# Interface mutations in a minibinder against a RidA family protein

The starting design is a 75-residue minibinder of four helices, set against a RidA family protein from Alphaproteobacteria.

Target sequence: MLEPISPNPESDAKLAYSQGMVVRGETRTLYISGQVAADAAGQVAPDFEGQVRQVWTNLIGVLSAANMKVTDLIKVTAFLTDTKDFPVYVKLRAEFLSGHKPTSTLLVVSALARPEWKIEVEAVAVSTSG

Starting design: SLREELEKELEEMIDIAKENGLTPTGTLENLYYVAIEFMERKGITDEKIILEYWDLAFETFEENYPEAAERLKNQ

Modelled complex:
Amino acid sequence: MLEPISPNPESDAKLAYSQGMVVRGETRTLYISGQVAADAAGQVAPDFEGQVRQVWTNLIGVLSAANMKVTDLIKVTAFLTDTKDFPVYVKLRAEFLSGHKPTSTLLVVSALARPEWKIEVEAVAVSTSG
Amino acid sequence: SLREELEKELEEMIDIAKENGLTPTGTLENLYYVAIEFMERKGITDEKIILEYWDLAFETFEENYPEAAERLKNQ
Repeated sequence: MLEPISPNPESDAKLAYSQGMVVRGETRTLYISGQVAADAAGQVAPDFEGQVRQVWTNLIGVLSAANMKVTDLIKVTAFLTDTKDFPVYVKLRAEFLSGHKPTSTLLVVSALARPEWKIEVEAVAVSTSG
Repeated sequence: SLREELEKELEEMIDIAKENGLTPTGTLENLYYVAIEFMERKGITDEKIILEYWDLAFETFEENYPEAAERLKNQ
């Protein structure tokens, strides 16, 4: 069972993410390597929105390979290269999460491993039932 | 006005952010979230208005965290 936890539970419901998540019971834990914006053919969209959609598609692919879903995410860490991209990222993340609120870290870094990459996302997921 | 309603919700989020000890980056993320959810509830789809309300979220952030806003602009 995944339980959102906050020192201020009523105000936590208004945030875009959970302050913490408690995991109870026997679980499978999936650690997801940083997903980049390359598709299966190695192609990278020229625009930020296209890159976000591809990163989340890749992330969901890893979840699916483990028989897990977006609602199993407990932690998402996103690395962007430009602060101007925050609102598009926040919007698209909310779309992919469909109301699910894992814990979140959002950073702006000076560069990723390839100059054309505008975003990378790593995550942790937990499934409490098989 | 819709703009004034959003300004009120953004200031309420500032209060929530301070109450919960959010970092400036976490605060900005949630201000954008407030604006996005507001526009969805009101059915706002005009790109000029969307950009205006994203700017309003950043302006609210800048008014409350001027040093952090300056650092983000100079990244």

Binder helix 2 runs across the middle of the site. Its L28, Y32 and I36 cover the target helix bearing F86, P87, V90 and K91, its E29 forms a salt bridge with target R93, and its N30 and Y33 meet the target loop from L15 to Y17. Binder helix 1 lies along target N8, S11, K14 and L15, while helices 3 and 4 reach target P87 and T83, respectively.

All structures are predictions, and the binding outcomes are computed from them rather than measured. Each mutant is made from and compared with the reference, the best design so far. Mutations always refer to binder residues.

## Helix 1 and the contacts with target F86 and T83

L28A+L72E replaces two leucines, which rest against target F86 and T83, respectively. Predicted affinity decreases sharply, and the mutant cannot be placed on the target with confidence. Alanine offers much less hydrophobic surface and glutamate introduces a charge, so lost packing is a plausible cause, although the two effects cannot be separated.

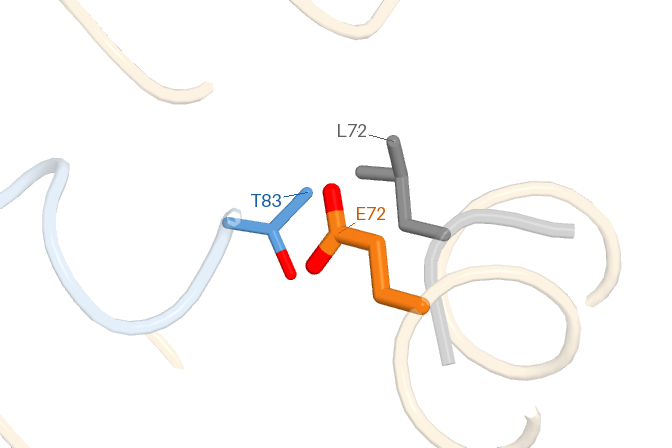
L72E beside target T83, with the old side chain in gray, the new one in orange and the target in blue. In every panel, a dashed line is a polar contact in that particular model; only those that persist from model to model count as bonds in the text.

N20D puts a charge on a helix 1 residue that hydrogen bonds to target N8 and S11. Predicted affinity is essentially unchanged, and the starting design remains the reference. The aspartate keeps both hydrogen bonds but lies near target D12, whose like charge may offset any benefit of a stronger acceptor.

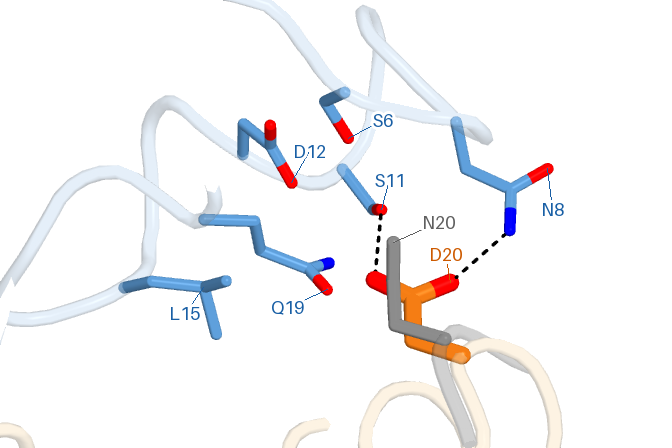
N20D with target N8, S11 and D12.

M13F+I16Y places aromatic rings on helix 1, where M13 touches target K14 and L15 and I16 touches target S11 and K14. The pair decreases predicted affinity. F13 keeps the same partners, while Y16 contacts target S11 and L15 and hydrogen bonds to target D12. Helix 2 gains some packing, but binder N20 loses its hydrogen bond to target S11, suggesting that the added bulk disturbs the seating of helix 1.

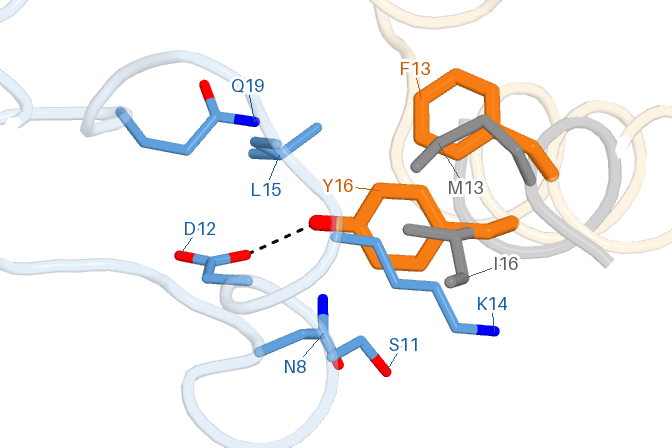
M13F+I16Y with target S11, D12, K14 and L15.

## Helix 2 beside target Y17, R93 and L106

G26F adds a large side chain where glycine only grazes target Y17. Predicted affinity decreases. The ring does reach target T105 and L106, so the contacts alone do not explain the loss.

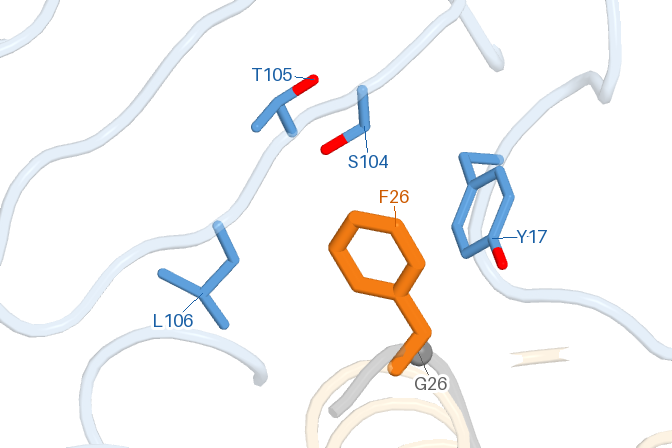
G26F with target Y17, T105 and L106.

E29L removes the charge from a residue that pairs with target R93 and lies against target Y17 and L106. The result is a decrease in predicted affinity, with no reliable binding arrangement. Leucine could suit the two hydrophobic neighbors but cannot form the salt bridge, which is probably the important loss.

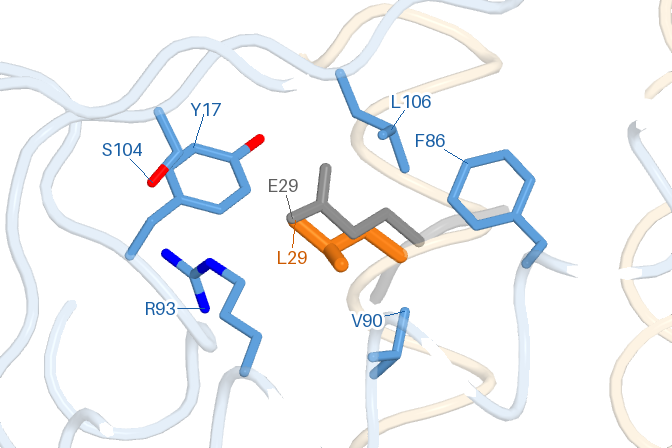
E29L with target Y17, R93 and L106.

E29D shortens the same partner of target R93 by one methylene group and retains its charge. Predicted affinity increases, and this mutant becomes the reference. D29 keeps the salt bridge and the packing against target Y17 and L106. Since its partners are the same, the cause is uncertain, but the shorter, less flexible side chain may fit the space more easily.

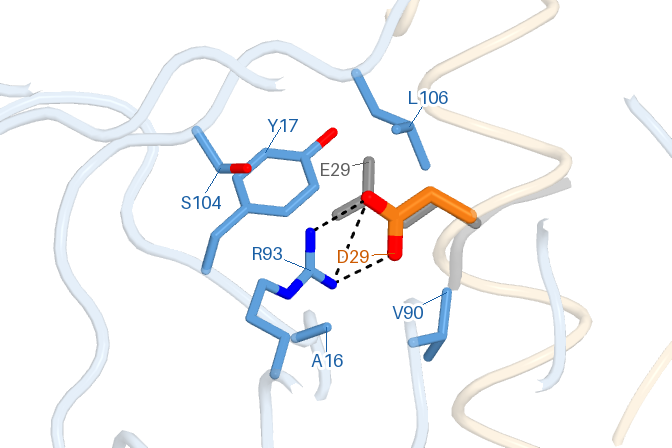
E29D with target Y17, R93 and L106.

E19M+D29Y replaces two acids: E19, which has a backbone hydrogen bond with target N8, and D29, the partner of target R93. Predicted affinity decreases relative to the E29D reference. M19 adds packing against target N8, and Y29 touches target A16, V90 and L106 while hydrogen bonding to R93. These contacts may fail to compensate for the missing salt bridge, though the methionine could also contribute to the decrease.

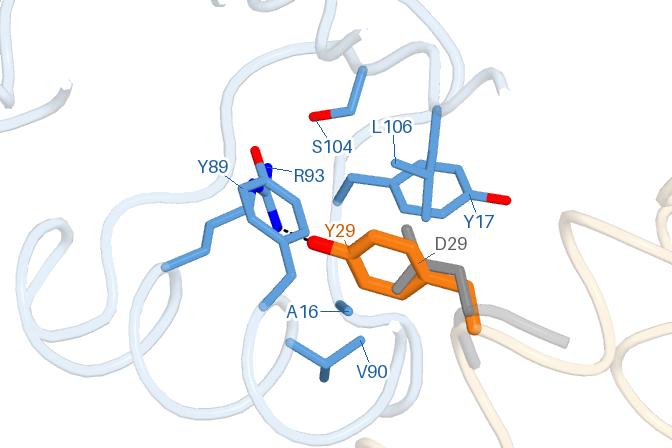
D29Y with target A16, V90, R93 and L106.

## Polar contacts with target N8, S11 and R93

E19Q+N20D alters adjacent helix 1 residues. In the reference, binder E19 has a backbone hydrogen bond with target N8, and binder N20 hydrogen bonds to target S11 and, through the backbone, to target Q19. An increase in predicted affinity follows, and both mutations are carried forward with E29D. Both new residues hydrogen bond to and pack against target N8. Because N20D alone is neutral in the starting design, removing the neighboring negative charge may help the aspartate, but E19Q is not tested separately in this background.

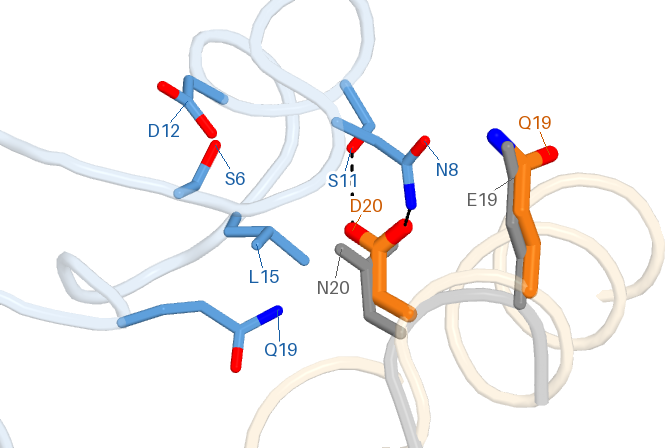
E19Q+N20D with target N8, S11, D12 and Q19.

D20N+D29E restores two original residues, one facing target N8 and S11 and the other paired with target R93. Predicted affinity decreases steeply. N20 still hydrogen bonds to target N8 and S11, and E29 still forms the salt bridge, so the contacts offer little explanation. This mutant differs from the start only by E19Q, which suggests that the glutamine is insufficient without at least one of the aspartates.

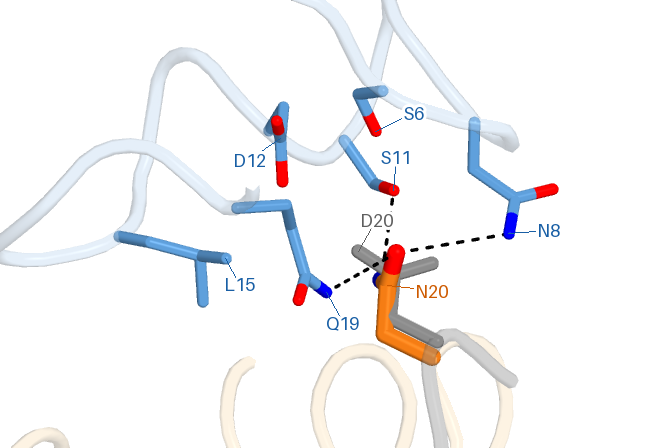
D20N with target N8, S11 and Q19.

## The hydrophobic face of helix 2

L28S substitutes a small polar residue for the leucine lying on target F86. This single mutation produces a large decrease in predicted affinity. The serine hardly reaches the ring, and the likely cost is lost hydrophobic cover for target F86. The same reasoning fits the earlier mutant containing L28A.

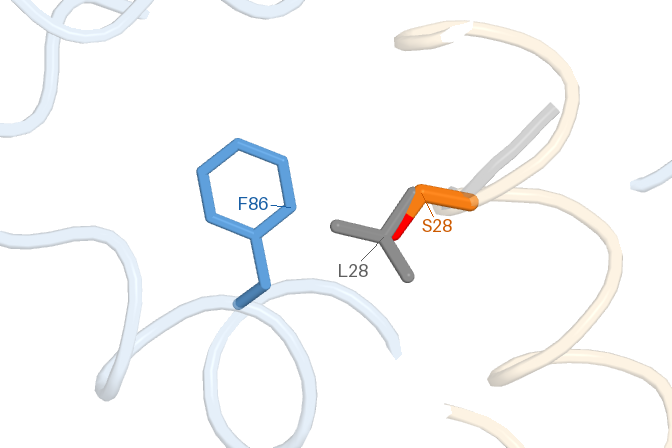
L28S beside target F86.

D29E+Y33S lengthens the acid paired with target R93 and removes a ring that contacts target L15, A16 and V90. Predicted affinity decreases. E29 retains the salt bridge and adds a hydrogen bond to target S104, whereas S33 only brushes target A16 and V90. Glutamate is already less favored than aspartate at position 29, so the cost of losing the ring remains uncertain.

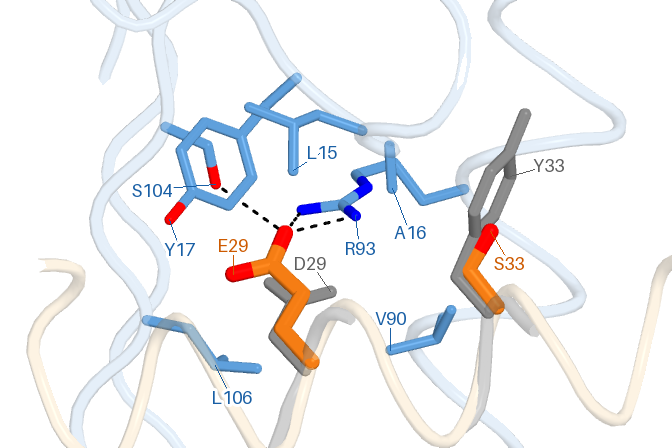
D29E+Y33S with target L15, A16, V90, R93 and S104.

Y33W enlarges the ring that sits against target L15, A16 and V90. Predicted affinity holds about steady, and the reference keeps its tyrosine. W33 exchanges target L15 for A94 while retaining the other partners, and binder E12 loses a salt bridge with target K14. The gains and losses appear to balance.

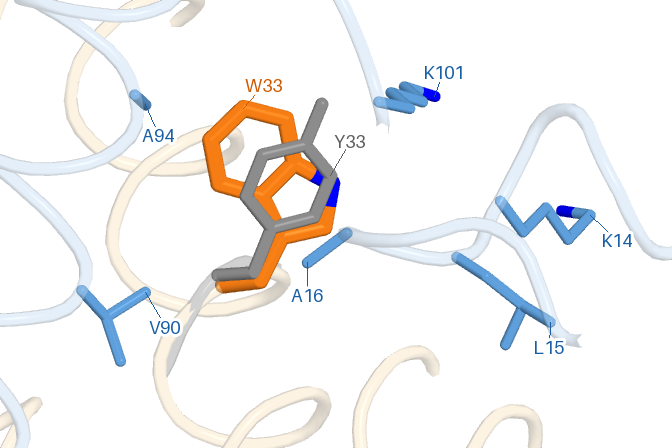
Y33W with target L15, A16, V90 and A94.

Y32W+Q75L changes the tyrosine covering target F86, P87 and V90, together with the terminal glutamine that touches target V108. Predicted affinity decreases greatly, and no dependable model of the complex emerges. Tryptophan may be too bulky to lie against this target helix, but an effect of Q75L cannot be excluded.

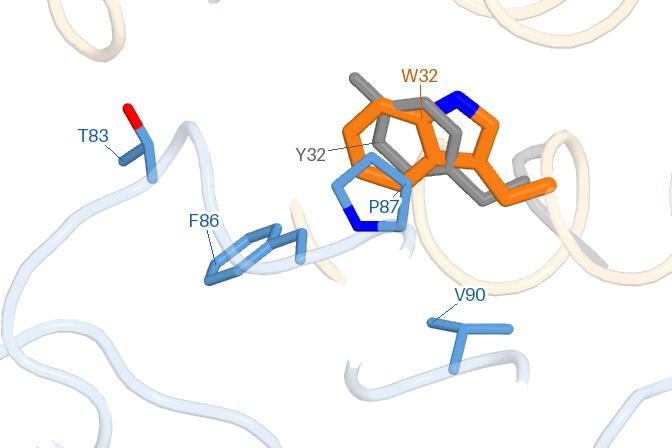
Y32W with target F86, P87 and V90.

I16L+Y33K alters the branching of the side chain beside target S11 and K14 and replaces the ring on target L15, A16 and V90 with lysine. A large decrease in predicted affinity results, leaving the binder's placement uncertain. A positive charge would probably be unwelcome on this nonpolar patch near target R93, although the contribution of I16L is unknown.

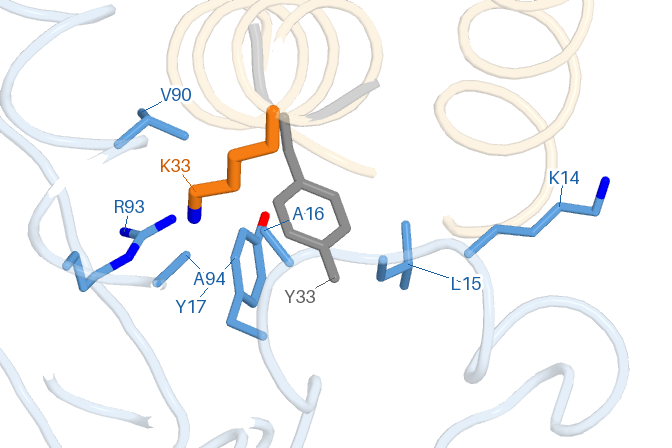
Y33K, laid onto the earlier design's pose, with target L15, A16, V90 and R93.

I36F introduces a ring where isoleucine contacts target V90 and K91. There is no appreciable change in predicted affinity, and I36 is retained. F36 trades target V90 for A94, which binder Y33 now also reaches, while binder W54 loses contact with target V88. The larger residue seems to redistribute packing without improving it.

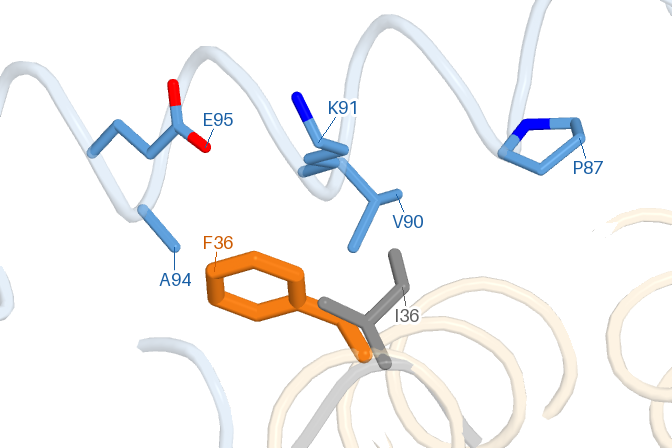
I36F with target V90, K91 and A94.

## The surface around target T83 and P87

W54Y+F58W changes two aromatic residues on helix 3. W54 lies against target P87 and V88, whereas F58 has no consistent contact with the target. Predicted affinity increases, and both mutations join the reference. Y54 keeps only the contact with target P87, and W58 reaches target T83. Extending the interface may account for the gain, but the smaller ring at position 54 could also matter.

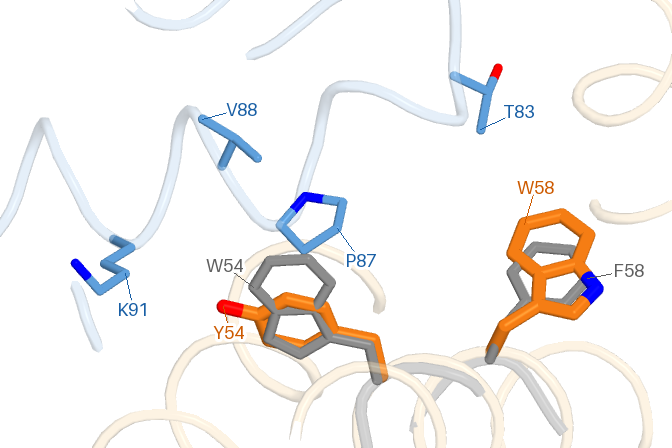
W54Y+F58W with target T83, P87 and V88.

Y32I+W58R replaces the ring on target F86, P87 and V90 and the newly introduced ring on target T83. Together they decrease predicted affinity markedly. I32 keeps the tyrosine's partners, but R58 makes no lasting contact. Binder Y33 also loses target V90, and binder L72 loses a backbone hydrogen bond with target T83. The broad aromatic surfaces may help seat the neighboring residues, though neither mutation is isolated.

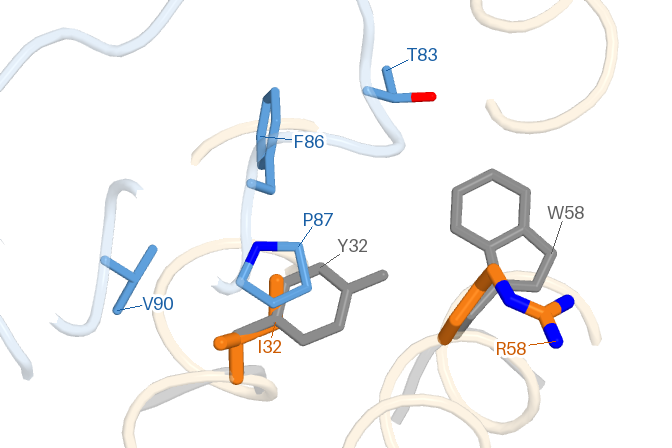
Y32I+W58R with target T83, F86, P87 and V90.

I16T+L72V shrinks two aliphatic residues. I16 touches target S11 and K14, while L72 contacts target T83 and V108 and has a backbone hydrogen bond with T83. Predicted affinity decreases substantially. T16 makes only glancing contact, and V72 keeps just the packing against target T83. Binder Q19, T25 and Y33 lose contacts as well, suggesting that one or both smaller residues loosen the wider interface.

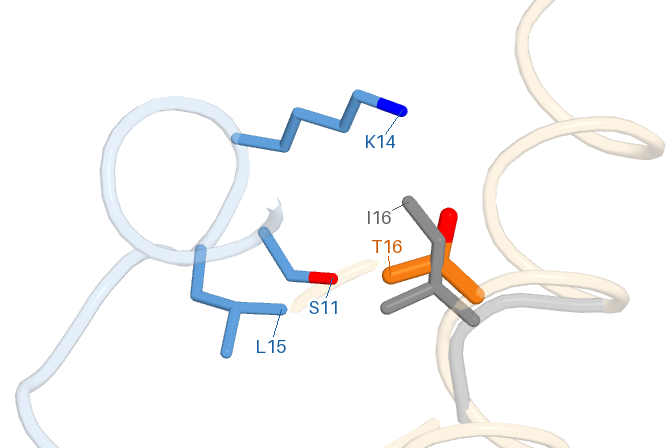
I16T with target S11, K14 and L15.

## The interface as a whole

The best design overall is E19Q+N20D+E29D+W54Y+F58W. Its predicted affinity is far higher than that of the starting design, and its interface is modelled with confidence.

Final design: SLREELEKELEEMIDIAKQDGLTPTGTLDNLYYVAIEFMERKGITDEKIILEYYDLAWETFEENYPEAAERLKNQ

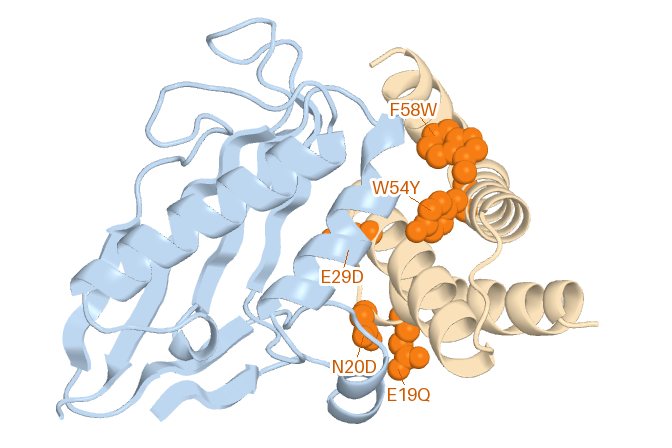
The whole final complex, with the target in pale blue, the binder in pale orange and the side chains that differ from the start as orange spheres.

At the center of the site, the predictions favor a short acid flanked by hydrophobic side chains. Aspartate at binder position 29 pairs with target R93 and is preferred to glutamate. Leucine at position 28 covers target F86, and tyrosine at position 32 spans target F86, P87 and V90, although the evidence for that tyrosine comes only from double mutants. Binder position 33 accepts tyrosine or tryptophan, and position 36 accepts isoleucine or phenylalanine.

At the edges, the predicted preferences rest mainly on paired mutations. On helix 1, they favor glutamine at 19 with aspartate at 20 beside target N8 and S11, and retention of isoleucine at 16. Across the site, they favor tyrosine at 54 with tryptophan at 58 over target P87 and T83, and retention of leucine at 72 against target T83 and V108.

The predictions disfavor designs that lose the acid facing target R93, or that put small or charged residues in place of the main hydrophobic contacts. Extra bulk is no general remedy: a ring at binder position 26, or rings at 13 and 16 together, create new contacts and still decrease predicted affinity.